Researcher: The target is small ribosomal subunit protein uS8 from Candidatus Liptonbacteria.

Target sequence: MYYDTIIRIKNASAVGKEKVKIPFTKMDEAILNILSKFRYVKSITKKGRGIKRILDVELSYRENGQPRVSEIKFISKPQKRVYKSYSDLYSVRSGYGLGIISTPKGIMTVEDARKEKVGGEYLFQVW

Starting minibinder sequence: GMSPEEKRIALEFLQALQQMMLKIYEEKLKAFQEAMKNVDEDKEEIREMIQEYFDEFFEKALRFNEVLEDLMEDLEEDLENQ

Co-folded model of the target and the binder:
Amino acid sequence: MYYDTIIRIKNASAVGKEKVKIPFTKMDEAILNILSKFRYVKSITKKGRGIKRILDVELSYRENGQPRVSEIKFISKPQKRVYKSYSDLYSVRSGYGLGIISTPKGIMTVEDARKEKVGGEYLFQVW
Amino acid sequence: GMSPEEKRIALEFLQALQQMMLKIYEEKLKAFQEAMKNVDEDKEEIREMIQEYFDEFFEKALRFNEVLEDLMEDLEEDLENQ
């Protein structure tokens, strides 16, 4: 479940680790590729094969040593999932963060979902 | 097996089916938001029923779309390798 992955990245960043290893899932890979594109993580490397595959995530820090992943706000929760039409998606923190949404066209940012005119399950925000 | 022309016809059908499903998916997103807006907060049992229905619909819709995409990718690969 992506919740555990995102929490592990936040916790590892908070204590200053350089890397964290995550069991591979397609969903986590898609989320992490977006975070890498927006420089919330430094890089992602898929390693191993079959069921032993992992994602080796290199964490990202600002020049002052603070983590680039500052805060995470989960929108959809296992007991109460949140679904939004693309027309009800708004920018995160006036453009200073990202919203991540799961759509039939793939996992993408809120901005891309609005552009693609597709809604879905609003997973989390990061800044 | 299927001829190349039969594969192209099947691919067009799957693409049309996917587009129909995407339209229904978006309409159901709006329906979920409207249904939850109109139910009183103290009617938790009704809210849970609505949530459960839409959770199941969206989960099944995404799985169906994955199947459609897998089939279309297989057909596209087969046609490319002809």
């Amino acid at each position: 479940m992506y919740y555990d992955t995102i929490i592990r990245i936040k916790n590892a960043s908070a204590v200053g680790k350089e890397k964290v290893k995550i069991p591979f899932t397609k969903m986590d890979e898609a989320i992490l590729n977006i975070l890498s594109k927006f420089r919330y993580v430094k890089s992602i490397t898929k390693k191993g094969r079959g069921i032993k595959r992992i994602l080796d995530v290199e964490l990202s820090y600002r020049e002052n040593g603070q983590p680039r992943v500052s805060e995470i706000k989960f929108i959809s929760k296992p007991q109460k999932r949140v679904y939004k039409s693309y027309s009800d998606l708004y920018s995160v923190r006036s453009g200073y963060g990202l919203g991540i949404i799961s759509t039939p066209k793939g996992i993408m940012t809120v901005e891309d979902a609005r552009k693609e005119k597709v809604g879905g399950e609003y997973l989390f925000q990061v800044w | 097996g299927m001829s190349p022309e039969e594969k192209r016809i099947a691919l067009e059908f799957l693409q049309a089916l996917q587009q129909m499903m995407l339209k229904i998916y978006e309409e159901k997103l709006k329906a979920f938001q409207e249904a939850m807006k109109n139910v009183d907060e103290d009617k938790e049992e009704i809210r849970e029923m609505i949530q459960e229905y839409f959770d199941e619909f969206f989960e099944k819709a995404l799985r169906f779309n994955e199947v459609l995409e897998d089939l279309m990718e297989d057909l596209e690969e087969d046609l490319e390798n002809q």

Modeller: All structures and changes in binding discussed here are computed, not measured.

Researcher: The first trial is p.Phe58Ser, in the binder's second helix, where phenylalanine rests against the target's Tyr83. What happens?

Modeller: The modelled interface improves, making this the current lead. Serine still touches Tyr83, while the binder's first helix shifts its contacts, gaining some at the target's Pro104 and Lys105 and losing others at Tyr83 and Lys84. Phenylalanine may have been an awkward fit, keeping the helices from settling.

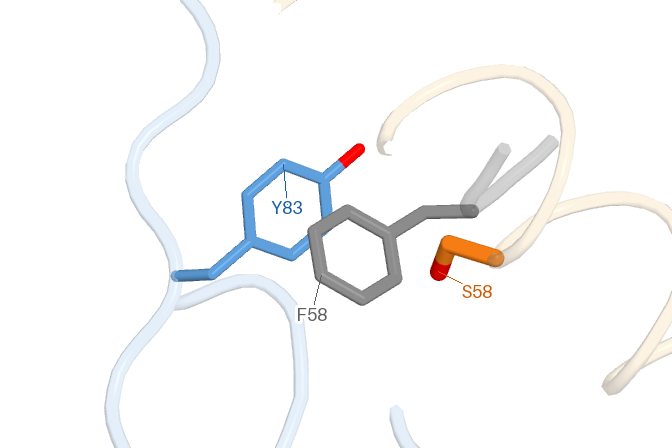
Binder mutation p.Phe58Ser beside the target's Tyr83, with the old side chain gray, the new one orange and target residues blue. Only one of the repeated predictions is pictured each time, with dashes for its possible hydrogen bonds; the text counts only contacts that most of the models share.

Researcher: Next come p.Glu26Ile, p.Gln33Asn, p.Phe54Leu and p.Leu62Phe. On the target, the glutamate hydrogen-bonds to Ser85 and the Gly119 backbone, and the glutamine to Asp88. The phenylalanine contacts Tyr83, and the leucine Thr103 and Pro104.

Modeller: Predicted binding is far weaker, and the binder has no reliable placement. Isoleucine cannot make glutamate's hydrogen bonds, which may matter, but no single mutation can be blamed.

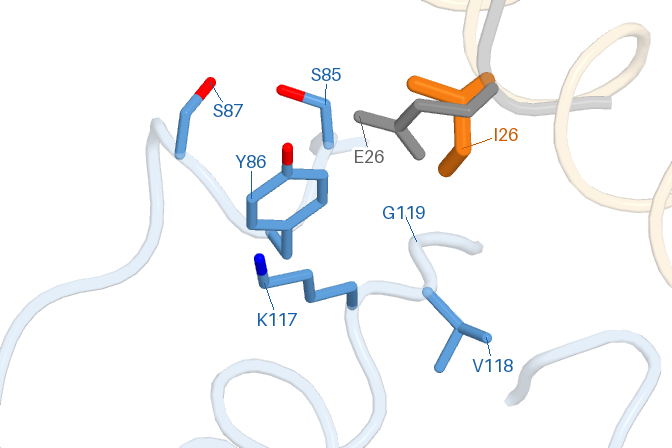
Binder mutation p.Glu26Ile near the target's Ser85, Tyr86 and Gly119.

Researcher: What about p.Leu29Tyr, p.Lys30Arg, p.Gln33Ala and p.Asn65Thr? The leucine lies on the target's Tyr83, Lys84, Ser85 and Gly119, and the lysine on Ser85. The glutamine hydrogen-bonds to the target's Asp88, and the asparagine to its Pro104 backbone.

Modeller: The modelled interface deteriorates sharply, leaving the binder's position too uncertain to assign contacts. Tyrosine might be too large for leucine's place, and lost hydrogen bonds could add to the cost.

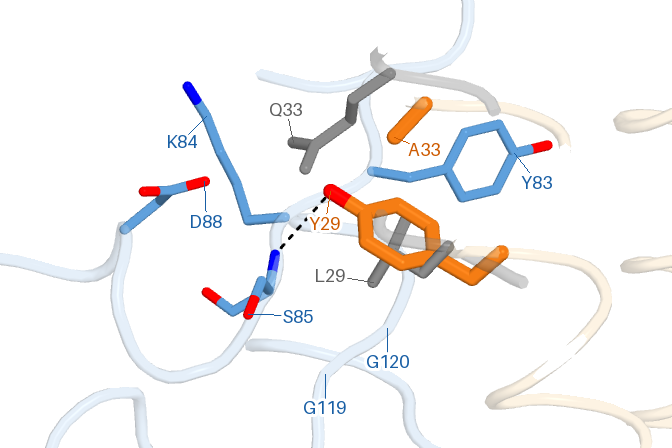
Binder mutations p.Leu29Tyr and p.Gln33Ala near the target's Tyr83, Ser85, Asp88 and Gly119.

Researcher: Now take p.Gln51Glu, p.Ser58Leu, p.Glu59Ser and p.Leu62Phe. The glutamine hydrogen-bonds to the backbone of the target's Arg81, with which Glu59 forms a salt bridge. The serine touches the target's Tyr83, and the leucine its Thr103 and Pro104.

Modeller: Predicted binding is about the same, so the current lead stays. The new glutamate keeps the backbone bond, but the salt bridge from position 59 disappears. Leucine reaches the target's Thr103 and Pro104, and phenylalanine its Pro104 and Gly106. Gains and losses may cancel. Phenylalanine at binder position 62 is evidently tolerable in this combination.

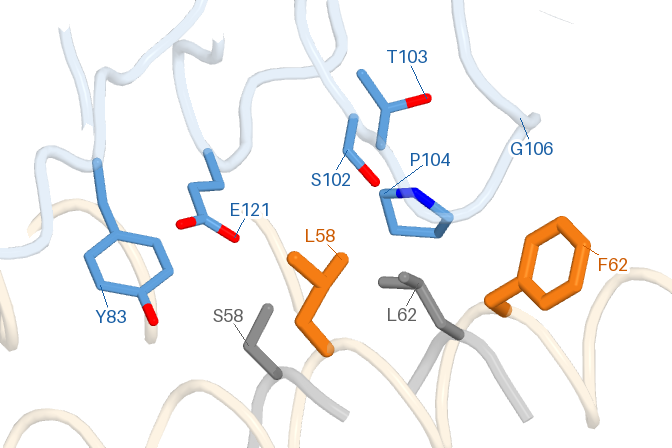
Binder mutations p.Leu62Phe and p.Ser58Leu near the target's Tyr83, Thr103, Pro104 and Gly106.

Researcher: The binder's Ala61 has no consistent contact with the target. What does p.Ala61Thr do?

Modeller: It leaves the modelled interface essentially unchanged and is not kept. Threonine reaches the target's Pro104, but the binder's Met21 and Asn65 stop packing there, so contact seems to be traded rather than added.

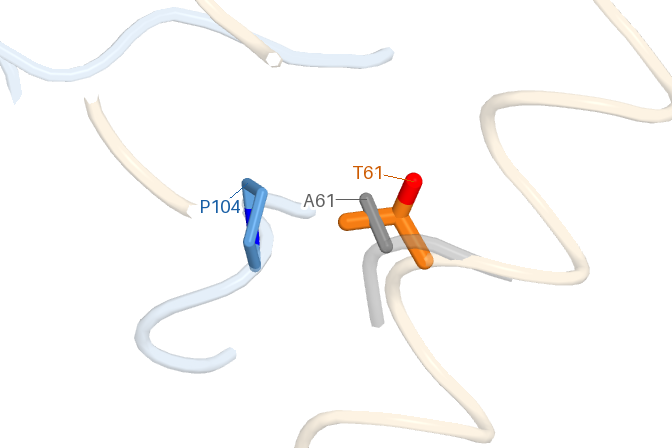
Binder mutation p.Ala61Thr beside the target's Pro104.

Researcher: And p.Ser58His with p.Leu62Val? The serine sits against the target's Tyr83, the leucine against its Thr103 and Pro104.

Modeller: Predicted binding is stronger, and both mutations enter the current lead. Histidine spans the target's Tyr83 and Ser102, while valine only grazes Ser102 through Pro104. The binder's Phe32 regains Tyr83, and its Ala61 meets Pro104. A compact polar ring may suit these hydroxyl-bearing neighbours better than the original phenylalanine, with valine making room, though their effects cannot be separated.

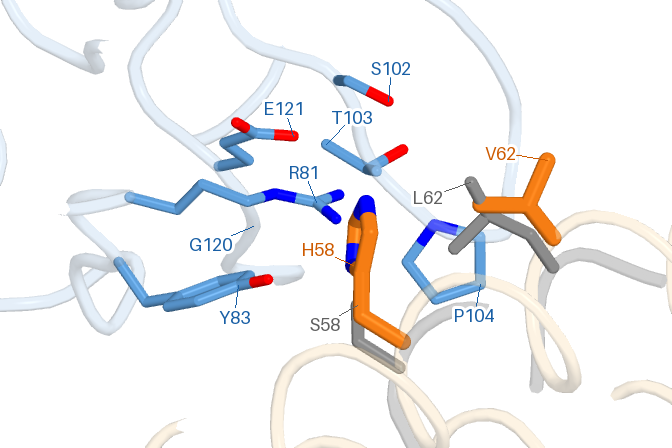
Binder mutations p.Ser58His and p.Leu62Val near the target's Tyr83, Ser102, Thr103 and Pro104.

Researcher: How does p.Glu69Met fare, replacing a glutamate that just brushes the target's Lys105?

Modeller: Predicted binding hardly moves, and the current lead stands. Methionine makes no lasting target contact. The glutamate was probably too peripheral for its attraction to the lysine to count.

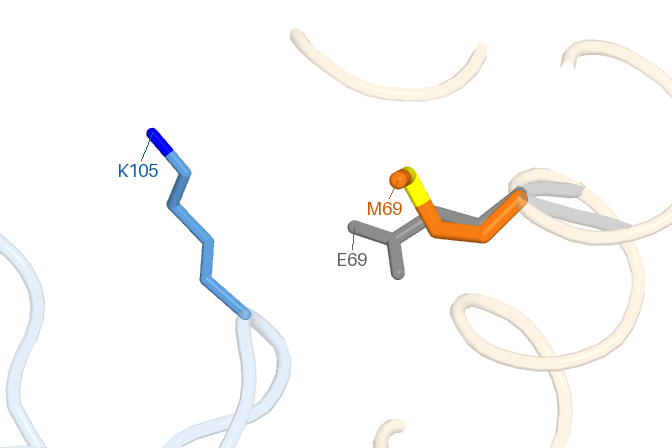
Binder mutation p.Glu69Met near the target's Lys105.

Researcher: Consider p.Glu26Asn, p.Leu29Ala, p.Gln33His and p.Ala61Ser. The glutamate bonds to the target's Ser85 and Gly119, and the leucine covers its Tyr83, Ser85 and Gly119. The glutamine now only skims that region, and the alanine touches the target's Pro104.

Modeller: The modelled interface deteriorates, so these are dropped. Asparagine finds backbone hydrogen bonds at the target's Lys117 and Gly119, histidine remains marginal, and serine keeps the Pro104 contact. The alanine at binder position 29 scarcely reaches the target. Losing leucine's nonpolar bulk is a plausible cause, though it is not isolated.

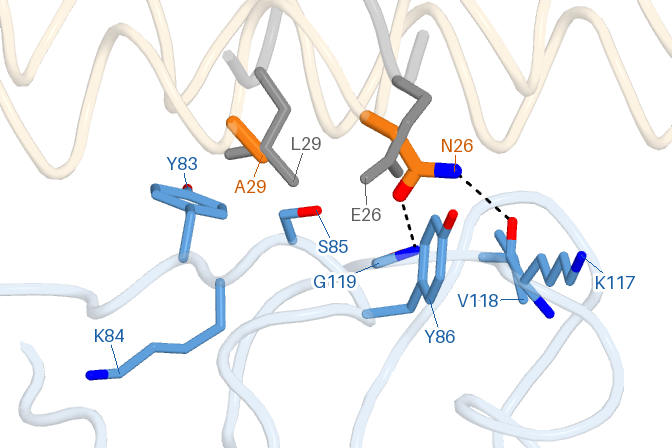
Binder mutations p.Glu26Asn and p.Leu29Ala near the target's Tyr83, Ser85, Lys117 and Gly119.

Researcher: What of p.Leu22Phe with p.Tyr25Trp, in the first helix? Both original residues contact the target's Pro104, with leucine also on Lys105 and tyrosine on Gly120.

Modeller: Weaker binding is predicted, and the pair is set aside. Phenylalanine keeps leucine's partners. Tryptophan holds Pro104 and hydrogen-bonds to the target's Gly119 backbone, but leaves Gly120. The larger rings may fit less snugly, although the contacts alone do not explain the decline.

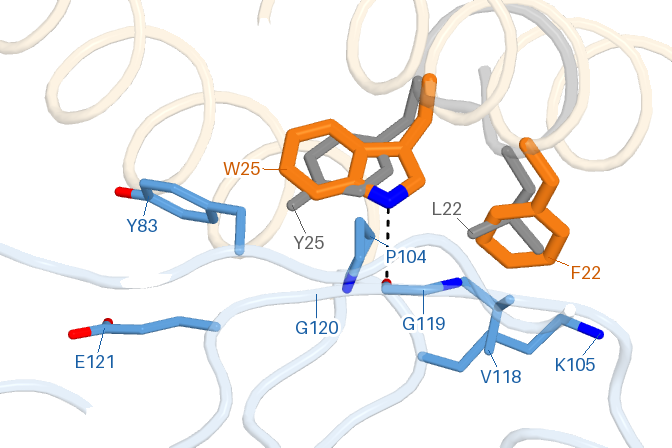
Binder mutations p.Tyr25Trp and p.Leu22Phe near the target's Pro104, Lys105, Gly119 and Gly120.

Researcher: Suppose that tyrosine, lying across the target's Pro104 and Gly120, changes alone, as p.Tyr25Glu.

Modeller: The modelled interface deteriorates, so tyrosine stays. Glutamate touches Pro104 but misses Gly120. A flat ring probably covers proline and glycine better than a carboxylate, which is costly to shield from water.

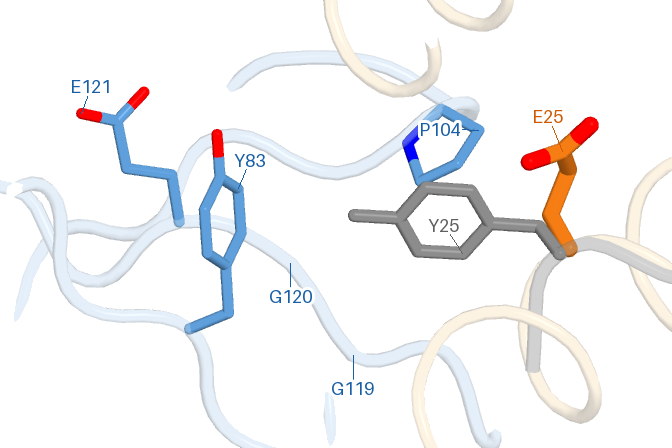
Binder mutation p.Tyr25Glu near the target's Pro104 and Gly120.

Researcher: Then there are p.Phe32Met and p.Asp55Asn. Both original residues touch the target's Tyr83, and the aspartate also hydrogen-bonds to it and lies against Arg81.

Modeller: There is no appreciable change in predicted binding, and the current lead remains. Methionine still contacts Tyr83, and asparagine preserves the hydrogen bond and the Arg81 contact. This suggests that neither the ring nor the negative charge is essential.

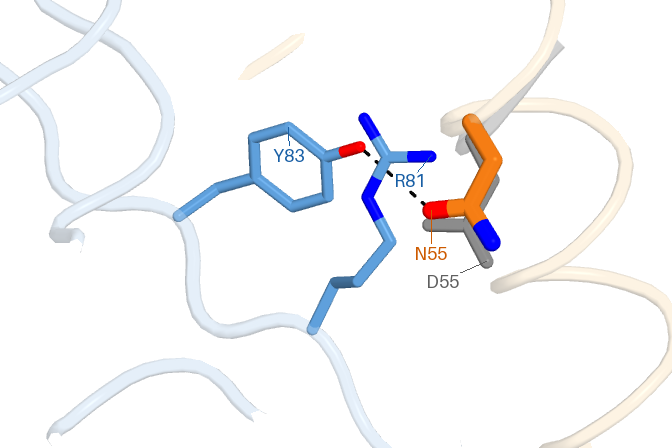
Binder mutation p.Asp55Asn beside the target's Arg81 and Tyr83.

Researcher: What does p.Tyr25Asp do in place of the ring on the target's Pro104 and Gly120?

Modeller: Predicted binding is weaker, and the mutation is discarded. Like glutamate, aspartate retains only Pro104. Tryptophan also lost Gly120, so tyrosine's particular shape may matter as well as its lack of charge.

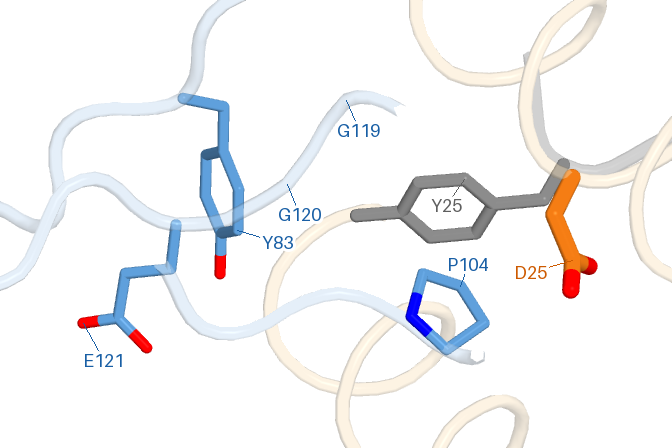
Binder mutation p.Tyr25Asp near the target's Pro104 and Gly120.

Researcher: Next are p.Leu22Val, p.Gln33Phe, p.Asp55Asn and p.Glu69Met. On the target, the leucine contacts Pro104 and Lys105, and the glutamine skims Tyr83 through Ser85 and Asp88. The aspartate engages Arg81 and Tyr83, and the glutamate grazes Lys105.

Modeller: The modelled interface improves, and this becomes the current lead. Phenylalanine lies against the target's Tyr83, Lys84 and Ser85, and valine against its Lys105 and Val118. Asparagine keeps the Tyr83 bond, while methionine has no steady partner. The binder's Asp70 gains a salt bridge to the target's Lys26, although the binder's Glu26 loses its Ser85 bond. The asparagine and methionine appeared in earlier neutral trials, so the new nonpolar packing is the likelier source, but no variant isolates it.

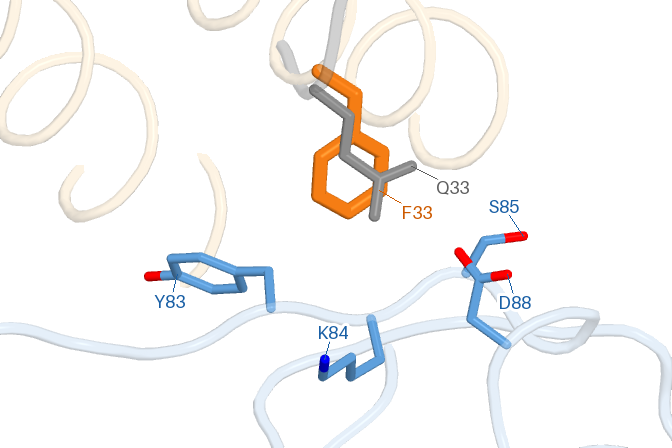
Binder mutation p.Gln33Phe near the target's Tyr83, Lys84, Ser85 and Asp88.

Researcher: The binder's Glu26 now touches the target's Val118 and hydrogen-bonds to its Gly119 backbone. What follows from p.Glu26Met?

Modeller: Predicted binding holds roughly level, so glutamate is retained. Methionine gives up the bond but nestles against the target's Tyr86, Val118 and Gly119. Packing by a long, flexible side chain apparently compensates.

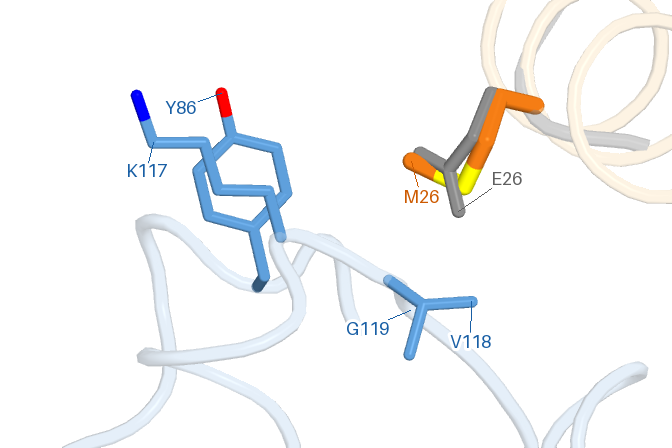
Binder mutation p.Glu26Met near the target's Tyr86, Val118 and Gly119.

Researcher: How about p.Glu26Tyr with p.Glu59Trp? The first glutamate engages the target's Val118 and Gly119. The second forms a salt bridge with its Arg81, while sitting near the like-charged Glu121.

Modeller: Predicted binding is much weaker, and neither is kept. Tyrosine makes only glancing contact with the target's Tyr86, and tryptophan turns to its Met27. The salt bridge goes, as does the bond from the binder's Gln51 to Arg81. Earlier trials lost either glutamate without a net penalty, so the bulky replacements may be the problem.

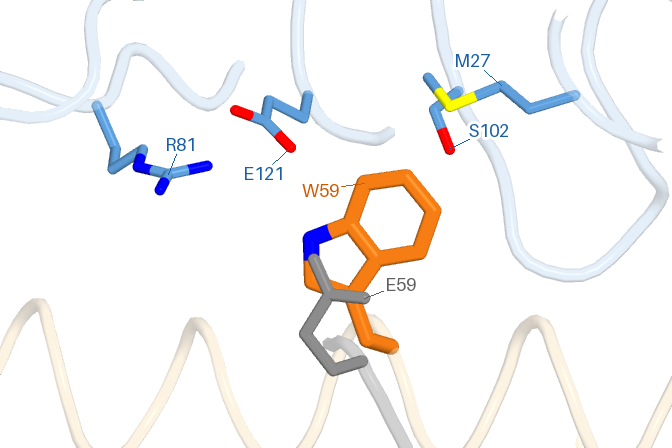
Binder mutation p.Glu59Trp near the target's Met27, Arg81 and Glu121.

Researcher: And p.Tyr53Ala, at a second-helix position with no stable target contact?

Modeller: The modelled interface is much the same, and the current lead is kept. Alanine makes no steady contact either, so the position probably lies outside the interface.

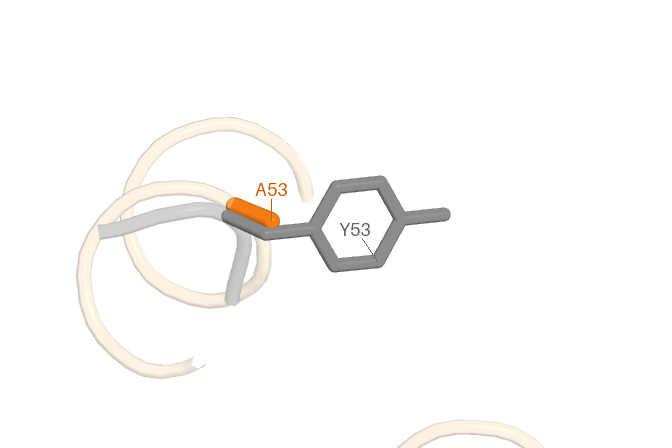
Binder mutation p.Tyr53Ala, with no target residue close enough to draw.

Researcher: Which design is best overall?

Modeller: The current lead, carrying p.Leu22Val, p.Gln33Phe, p.Asp55Asn, p.Phe58His, p.Leu62Val and p.Glu69Met. Its predicted binding is far stronger than the starting design's, and its interface is modelled with confidence.

Final sequence: GMSPEEKRIALEFLQALQQMMVKIYEEKLKAFFEAMKNVDEDKEEIREMIQEYFNEFHEKAVRFNEVLMDLMEDLEEDLENQ

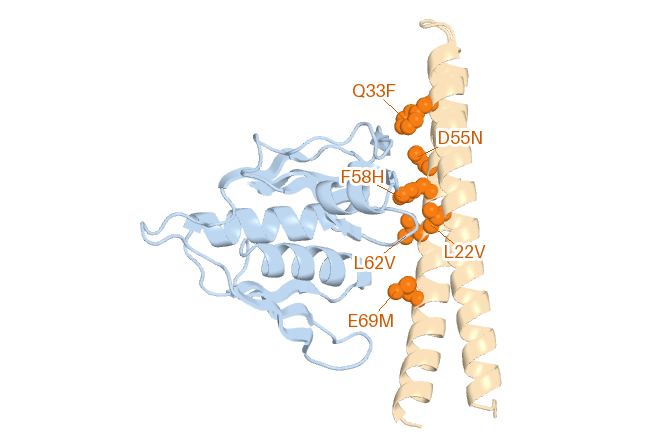
The final complex, with the target pale blue, the binder pale orange and side chains that differ from the start as orange spheres.

Researcher: What does this target want from a binder?

Modeller: The predictions favor close packing around the target's Tyr83, Pro104 and Val118 through Gly120. On the binder's first helix, that means tyrosine at 25, the best-supported preference, with valine at 22, leucine at 29 and phenylalanine at 33, whose evidence comes from combined mutations. Position 32 accepts phenylalanine or methionine, and 26 suits a long, flexible glutamate or methionine.

On the second helix, the favored design places Phe54, Asn55 and His58 around the target's Tyr83, with the histidine hydrogen-bonding to Ser102 and a small valine nearby at 62. The binder's Gln51 and Glu59 engage the target's Arg81, its Asn65 rests on Pro104 and Lys105, and its Asp70 pairs with the target's Lys26.

The predictions argue against acidic residues at binder position 25 and phenylalanine at 58. Less certainly, they disfavor alanine or tyrosine at 29, larger rings at 22 and 25 together, and bulky aromatics at 26 and 59 together.